Reshaping a minibinder against a response regulator receiver domain

The surface this binder covers is a mostly helical patch of methionine, aromatic and aliphatic side chains, bordered by polar and charged residues. It belongs to a response regulator receiver domain-containing protein from Oxalobacteraceae, and the 94-residue minibinder meets it with its first and third helices.

Target sequence: MSPAHHTRVLIVDDNRDAADLLSELLIINGYTTRTAYDGFMALDAAMSFEPEIVILDLGMPKYSGNEVAPMLRQVKKLENAYIIALTAWGDAESRALTSRTGFDLHLTKSVTMQELLGAVKAGRMRSATL

Starting binder: SPEEAKFARQTKNLELTARFLSDMHEDAASALEKGEVKTEKGKRLHRKLIKMIEEFLAKYEEFKRQGMVNPALLEEILDAYEDILMFFPEVRAN

This is the structural model for those sequences.
Amino acid sequence: MSPAHHTRVLIVDDNRDAADLLSELLIINGYTTRTAYDGFMALDAAMSFEPEIVILDLGMPKYSGNEVAPMLRQVKKLENAYIIALTAWGDAESRALTSRTGFDLHLTKSVTMQELLGAVKAGRMRSATL
Amino acid sequence: SPEEAKFARQTKNLELTARFLSDMHEDAASALEKGEVKTEKGKRLHRKLIKMIEEFLAKYEEFKRQGMVNPALLEEILDAYEDILMFFPEVRAN
């Protein structure tokens, strides 16, 4: 069956409906998922779930995605997770910031479902070679 | 080199890590002060968390005093951070 079988994806977004919908999409595509709706939940979930891929919204209230990503990188067992920013913010300033704060990829929420799945697949491939 | 870049990144992010743990410390101390922790077990867990965070912060201060160049001390600091994150769910549950 799908090579995505058993790949662990953590989805972090304070918009619960958005996080849950993306989770369902990824489950249908063979991924194992966990959701978190704020930065505290994200770190807690990451410690127990040990995600290979993290999809992280930037626009969360304390703590923002640009704060959560470096905090995840500071945990040794999570340092190699593939971290995707998925955000409404697509301007050059936002992209420059995510490139400096521990993200592997920056996507805007306007991306197609196919583009999002392709990005997650690329993260799975990167994780498999580590 | 990759190792030098990793050390620099981890060092740069310690202030954010320390602020995150300081917020956790403040919440735990406030809960004890306000009498929100009802059981003796819960009180012991909160006090232990507070002590663990204070020890992290002391190591971070020593790292800064040494000029932020000691890799062994950085590793101890990051280990302490991970230990705190592993322990915290038990504190929250009580």

All structures here are predictions, and every effect on binding is computed from them rather than measured. Each round alters the reference, meaning the best design so far.

1. What follows from alanine in place of Glu3 and serine in place of Ala18, two positions on the binder's first helix with no lasting target contact? The pair is predicted to improve binding and is carried forward. Neither new residue settles against the target, so the contacts leave the gain unexplained.

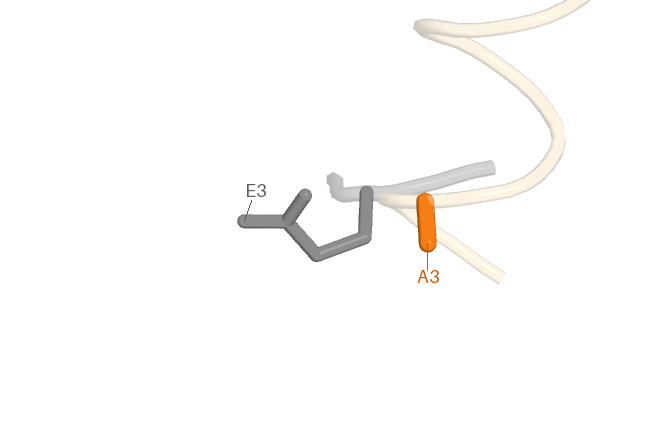
Alanine in place of Glu3, with no target residue near enough to draw; close-ups show old side chains in gray, new ones in orange and target residues in blue. Each close-up shows one of several predicted models, with close polar atoms joined by dashes; the description keeps to bonds found in a majority of the models.

2. On the third helix, Met86 rests against the target's Met47 and Pro89 against its Asp44. How does the binder fare with glutamate in place of Met86 and valine in place of Pro89? Predicted affinity rises, and both substitutions join the reference. Glu86 keeps the Met47 contact and adds a salt bridge to the target's Lys77, while Val89 meets its Ser48. Charge pairing or the removal of a proline from a helix could be responsible, but the two are not tested separately.

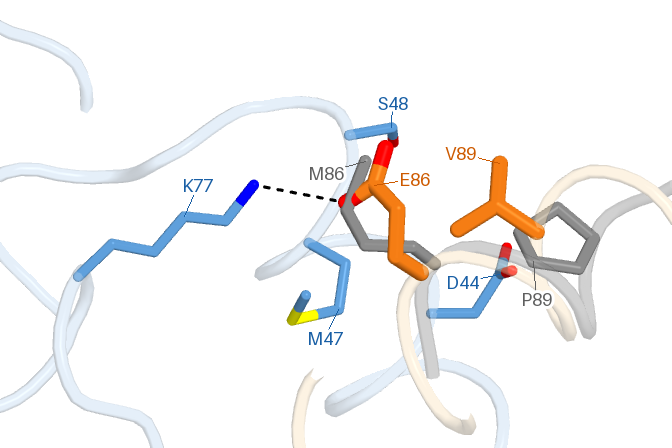
Glutamate in place of Met86 and valine in place of Pro89, with target Asp44, Met47, Ser48 and Lys77.

3. What about leucine in place of Asn13, which touches the target's Gln74 from the first helix, and isoleucine in place of Phe88, which touches its Phe40 from the third? The result is a large predicted loss. Leu13 reaches target Pro70 as well as Gln74, but Ile88 leaves Phe40, and binder Gln10 loses its backbone hydrogen bond with Gln74. The first helix may sit differently, though neither substitution can be blamed alone.

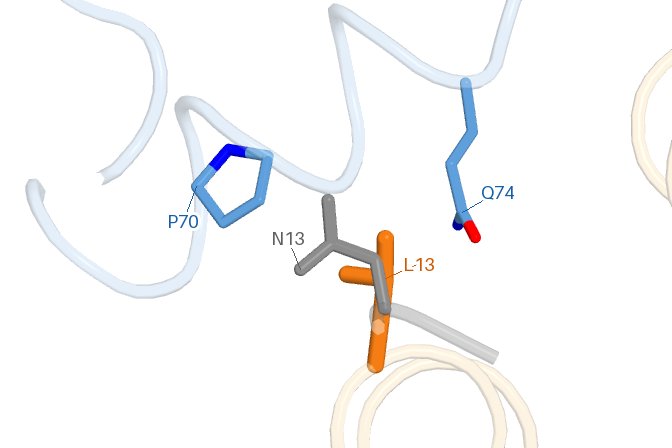
Leucine in place of Asn13, with target Pro70 and Gln74.

4. Met24 on the first helix lies against the target's Phe40, and Glu86 engages its Met47 and Lys77. What do isoleucine in place of Met24 and serine in place of Glu86 do? Predicted binding hardly moves, and the reference stands. Ile24 still meets Phe40, while Ser86 only grazes Met47 and has no salt bridge. The bridge to Lys77 therefore seems dispensable, at least in this pairing.

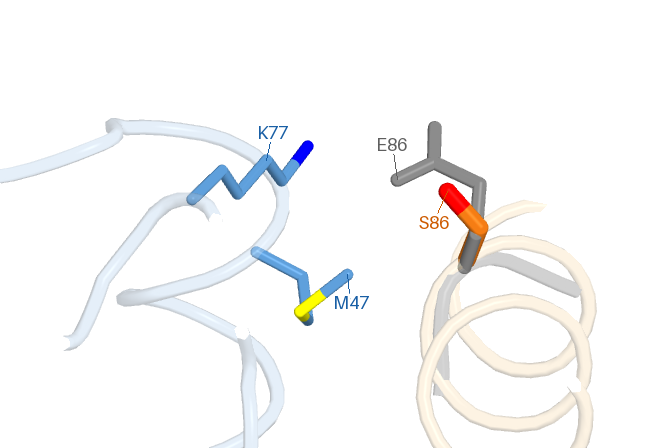
Serine in place of Glu86, with target Met47 and Lys77.

5. Leu16 on the first helix sits among the target's Glu67, Pro70 and Met71, while Glu82 on the third touches its Val75 and hydrogen-bonds to its Lys76 backbone. What comes of methionine in place of Leu16 and leucine in place of Glu82? Predicted affinity falls sharply. Met16 misses Pro70, Leu82 turns to target Met47, and binder Arg19 loses a salt bridge to Glu67. Leucine's side chain cannot accept a hydrogen bond, which plausibly accounts for part of the cost.

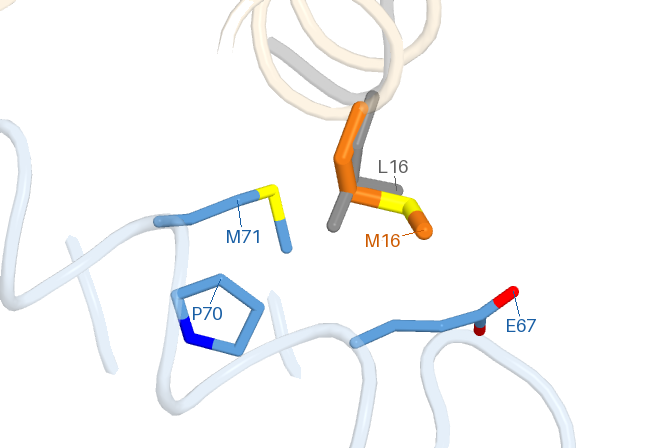
Methionine in place of Leu16, with target Glu67, Pro70 and Met71.

6. How does the design respond to methionine in place of Leu14, a first-helix residue that brushes target Gln74, and tyrosine in place of Glu82, the partner of target Val75 and Lys76? By the model, it is less likely to bind. Met14 stays marginal. Tyr82 spreads over the target's Met47, Val75 and Lys77 without the backbone hydrogen bond, and binder Glu86 loses its hold on Met47 and Lys77. The ring may be crowding out its neighbour as well as giving up a polar anchor.

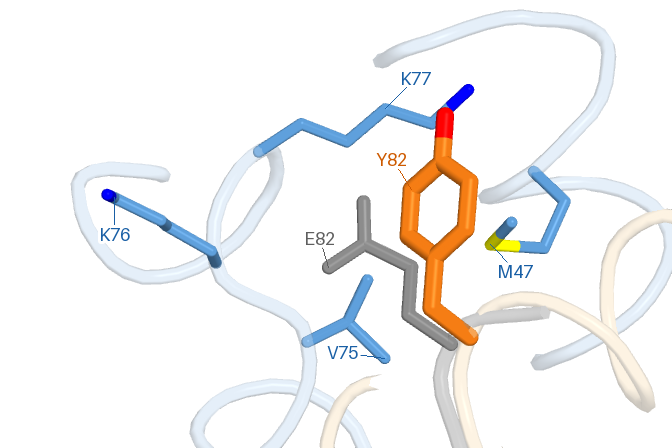
Tyrosine in place of Glu82, with target Met47, Val75, Lys76 and Lys77.

7. Arg19 on the first helix pairs with the target's Glu67, and Tyr81 on the third hydrogen-bonds to its Met71 backbone while leaning on Gln74 and Val75. What happens with lysine in place of Arg19 and valine in place of Tyr81? The pair is predicted to impair binding severely. Lys19 keeps the charge but finds no regular partner, and Val81 scarcely reaches Met71. Valine lacks both the length and the hydroxyl of tyrosine, a likely cause, although the lysine may contribute.

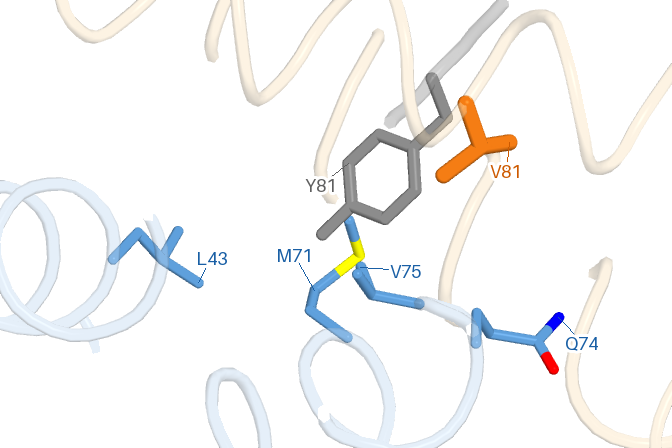
Valine in place of Tyr81, with target Leu43, Met71, Gln74 and Val75.

8. Taken alone, what does tryptophan in place of Glu82 do at the contact with the target's Val75 and Lys76 backbone? It brings a large predicted loss. Trp82 lies against target Val75, Lys76 and Lys77, but the hydrogen bond is gone. Leucine and tyrosine forfeit it too, which suggests that a carboxylate facing this loop's backbone is worth more than added nonpolar surface.

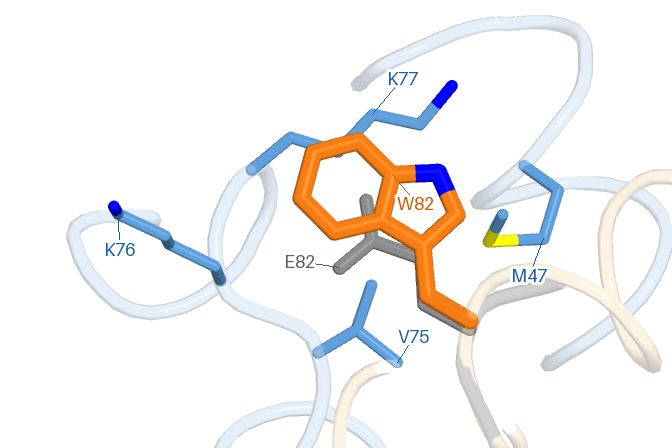
Tryptophan in place of Glu82, with target Met47, Val75, Lys76 and Lys77.

9. Phe20 on the first helix nestles among the target's Phe40, Leu43, Tyr63 and Met71. What is the effect of tryptophan in place of Phe20? The model makes this design far less likely to bind. Trp20 keeps those partners and adds target Gly39 and Val68, so more contact need not mean a better fit. The larger ring probably strains a pocket suited to phenylalanine.

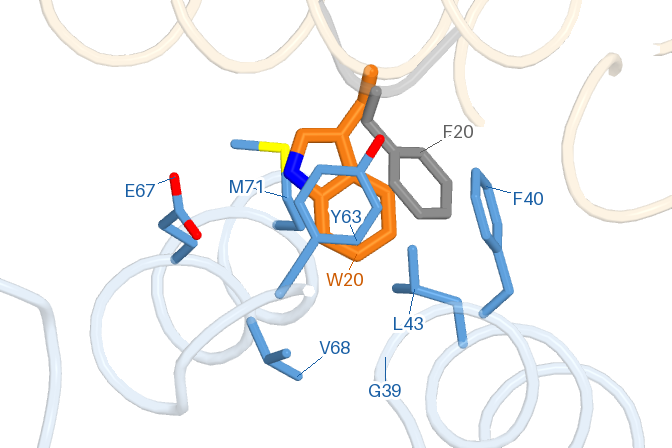
Tryptophan in place of Phe20, with target residues including Phe40, Leu43, Tyr63 and Met71.

10. Thr17 on the first helix only skims the target's Gln74, so what changes with tyrosine in its place? Predicted affinity is about level, and the substitution is not kept. Tyr17 settles against target Met71 and Gln74, while binder Gln10 and Asn13 let go of Gln74 and Leu16 leaves target Pro70. The new contacts may simply offset the old.

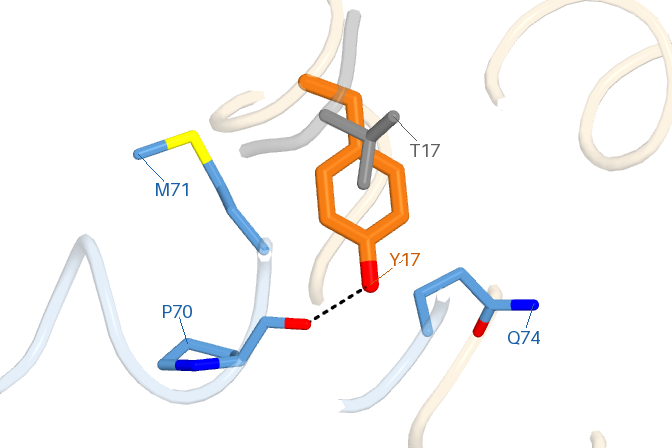
Tyrosine in place of Thr17, with target Pro70, Met71 and Gln74.

11. What of aspartate in place of Glu86, which meets the target's Met47 and Lys77, together with tyrosine in place of Phe88, which meets its Phe40? There is no clear predicted gain or loss, so the reference stays. Asp86 preserves both interactions, while Tyr88 makes only glancing contact with target Phe40 and Asp44. A shorter acid apparently suffices, and close packing from position 88 onto Phe40 seems inessential.

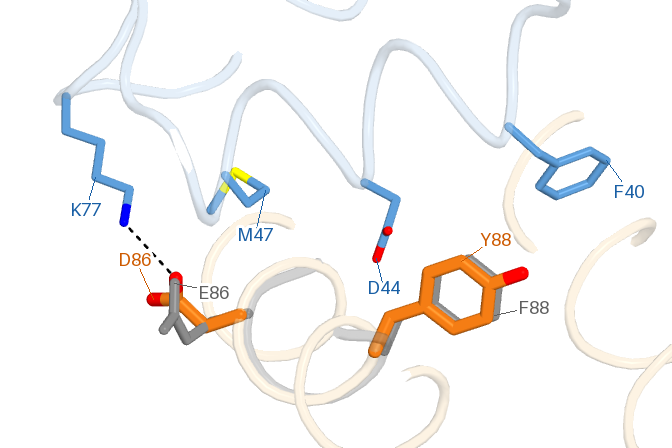
Aspartate in place of Glu86 and tyrosine in place of Phe88, with target Phe40, Asp44, Met47 and Lys77.

12. Leu14 lies at the fringe of the target's Gln74, and Leu85 on the third helix presses against its Leu43 and Met47. Where do asparagine in place of Leu14 and tyrosine in place of Leu85 lead? Predicted affinity falls steeply. Asn14 hydrogen-bonds to Gln74, and Tyr85 keeps leucine's partners while reaching target Val75, which binder Tyr81 no longer touches. The added bulk may displace Tyr81, though this round does not isolate it.

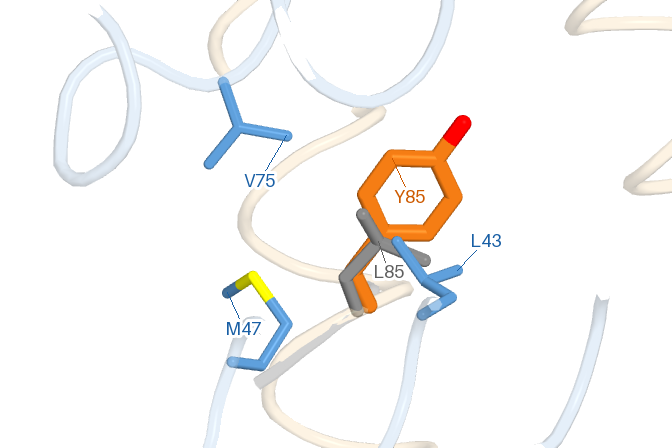
Tyrosine in place of Leu85, with target Leu43, Met47 and Val75.

13. Phe87 on the third helix has no consistent target contact, so what does histidine in its place bring? It brings a predicted gain and becomes part of the reference. His87 also stays clear of the target, but binder Glu75 now pairs with target Lys76, and Val89 adds contacts with target Asp44 and Met47. The effect is presumably indirect, perhaps through a small shift of the third helix.

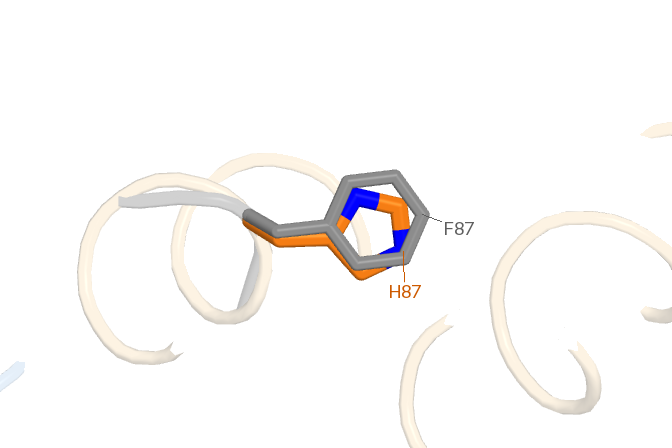
Histidine in place of Phe87, with no target residue near enough to draw.

14. In this reference, Asn13 touches the target's Pro70 and Gln74, and Arg19 just brushes its Tyr63. How do valine in place of Asn13 and tyrosine in place of Arg19 fare? They are predicted to impair binding. Each keeps the old residue's partners, but binder Gln10 loses its bond to Gln74 and Leu16 leaves Pro70, as with leucine at position 13. Round 10 tolerates those same losses, so they are at most a partial explanation.

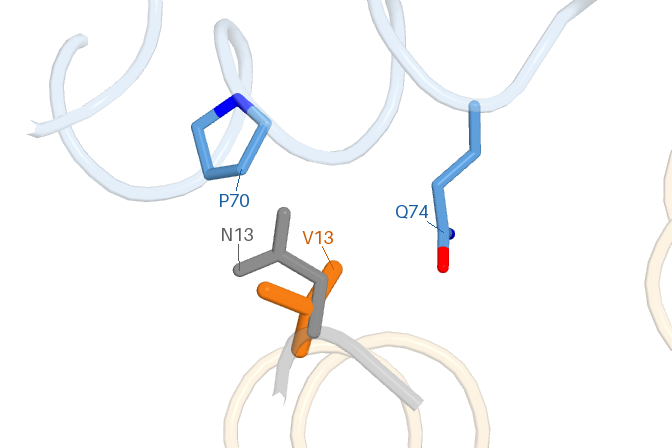
Valine in place of Asn13, with target Pro70 and Gln74.

15. Phe20 occupies the target's pocket beside Phe40 and Tyr63, and Tyr81 bonds to its Met71 backbone. What results from alanine in place of Phe20 and phenylalanine in place of Tyr81? The predicted loss is large. The binder cannot be placed reliably, so no new contacts can be read. Emptying the pocket and removing the hydroxyl could each contribute.

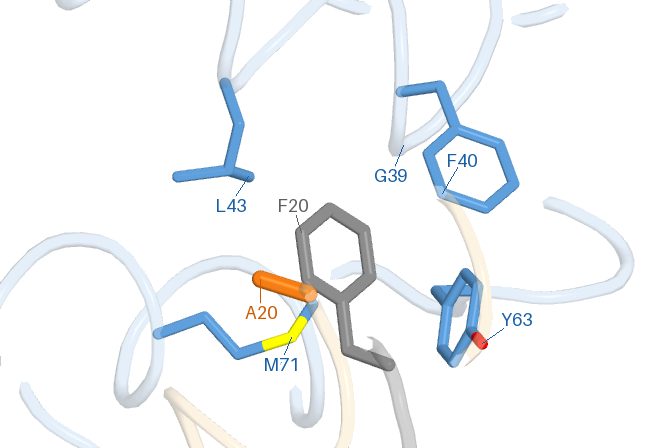
Alanine in place of Phe20, overlaid on the reference's pose, with target Gly39, Phe40, Leu43, Tyr63 and Met71.

16. Leu78 on the third helix rests on the target's Gln74, close to where Tyr81 meets its Met71 and Val75. What about tyrosine in place of Leu78 and threonine in place of Tyr81? Binding becomes much less likely, by the model. Both new residues touch Gln74, but neither supplies the bond to Met71, and first-helix contacts rearrange. As with valine, a short side chain at position 81 seems unable to do tyrosine's job.

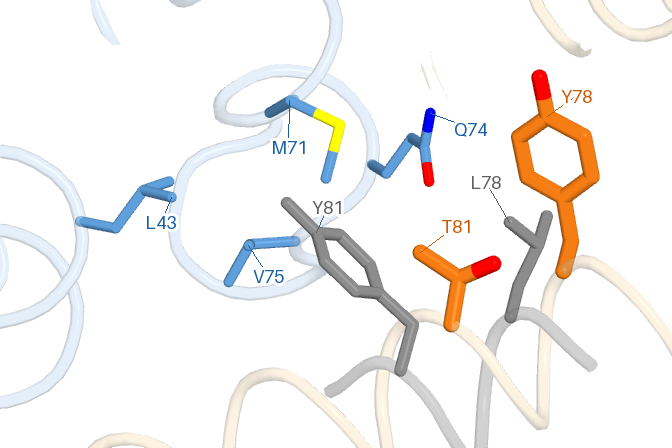
Threonine in place of Tyr81 and tyrosine in place of Leu78, with target Leu43, Met71, Gln74 and Val75.

17. Asp79 on the third helix forms a salt bridge with the target's Lys76, so what happens with tyrosine in its place? Predicted binding is essentially unchanged, and the reference is retained. Tyr79 finds no stable partner, and binder Glu75 also parts from Lys76. These bridges probably add little, as is common for charge pairs exposed to water.

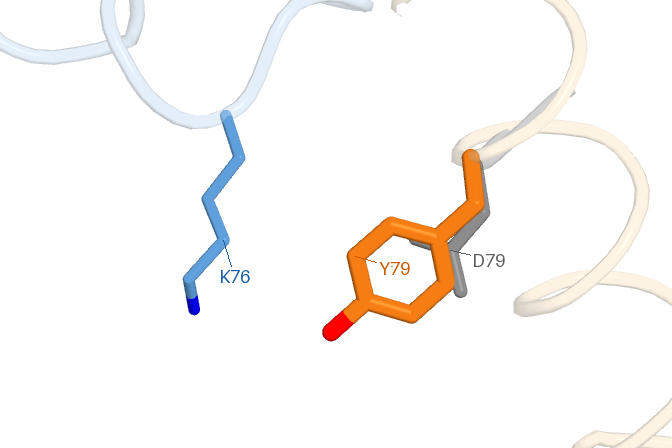
Tyrosine in place of Asp79, with target Lys76.

The best design overall is the reference from round 13, carrying Ala3, Ser18, Glu86, His87 and Val89. It shows a large predicted gain over the start, and its interface is modelled with confidence.

Final binder: SPAEAKFARQTKNLELTSRFLSDMHEDAASALEKGEVKTEKGKRLHRKLIKMIEEFLAKYEEFKRQGMVNPALLEEILDAYEDILEHFVEVRAN

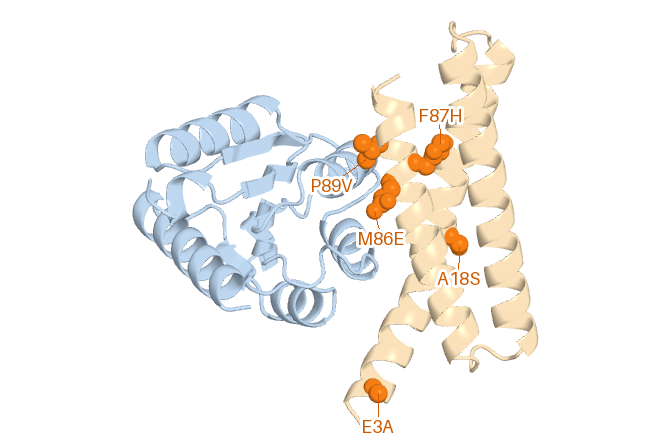
The final complex, with the target in pale blue, the binder in pale orange and side chains that differ from the start as orange spheres.

For this target, the predictions favor a closely fitted nonpolar core flanked by hydrogen bonds to the target's backbone. Single substitutions support phenylalanine at binder position 20, among target Phe40, Leu43, Tyr63 and Met71, and glutamate at 82, facing the target's Lys76 backbone. Paired substitutions point, less directly, to tyrosine at 81 for the bond to target Met71, leucine at 16 against Pro70 and Met71, leucine at 85 against Leu43 and Met47, and asparagine at 13 beside Gln74.

Further along the third helix, the predictions favor histidine at 87 and the combination of glutamate at 86 with valine at 89, although the salt bridges to target Lys76 and Lys77 appear optional. They weigh against larger rings at 20 or 85, short side chains at 81, and nonpolar or aromatic ones at 82, even where these touch more of the target.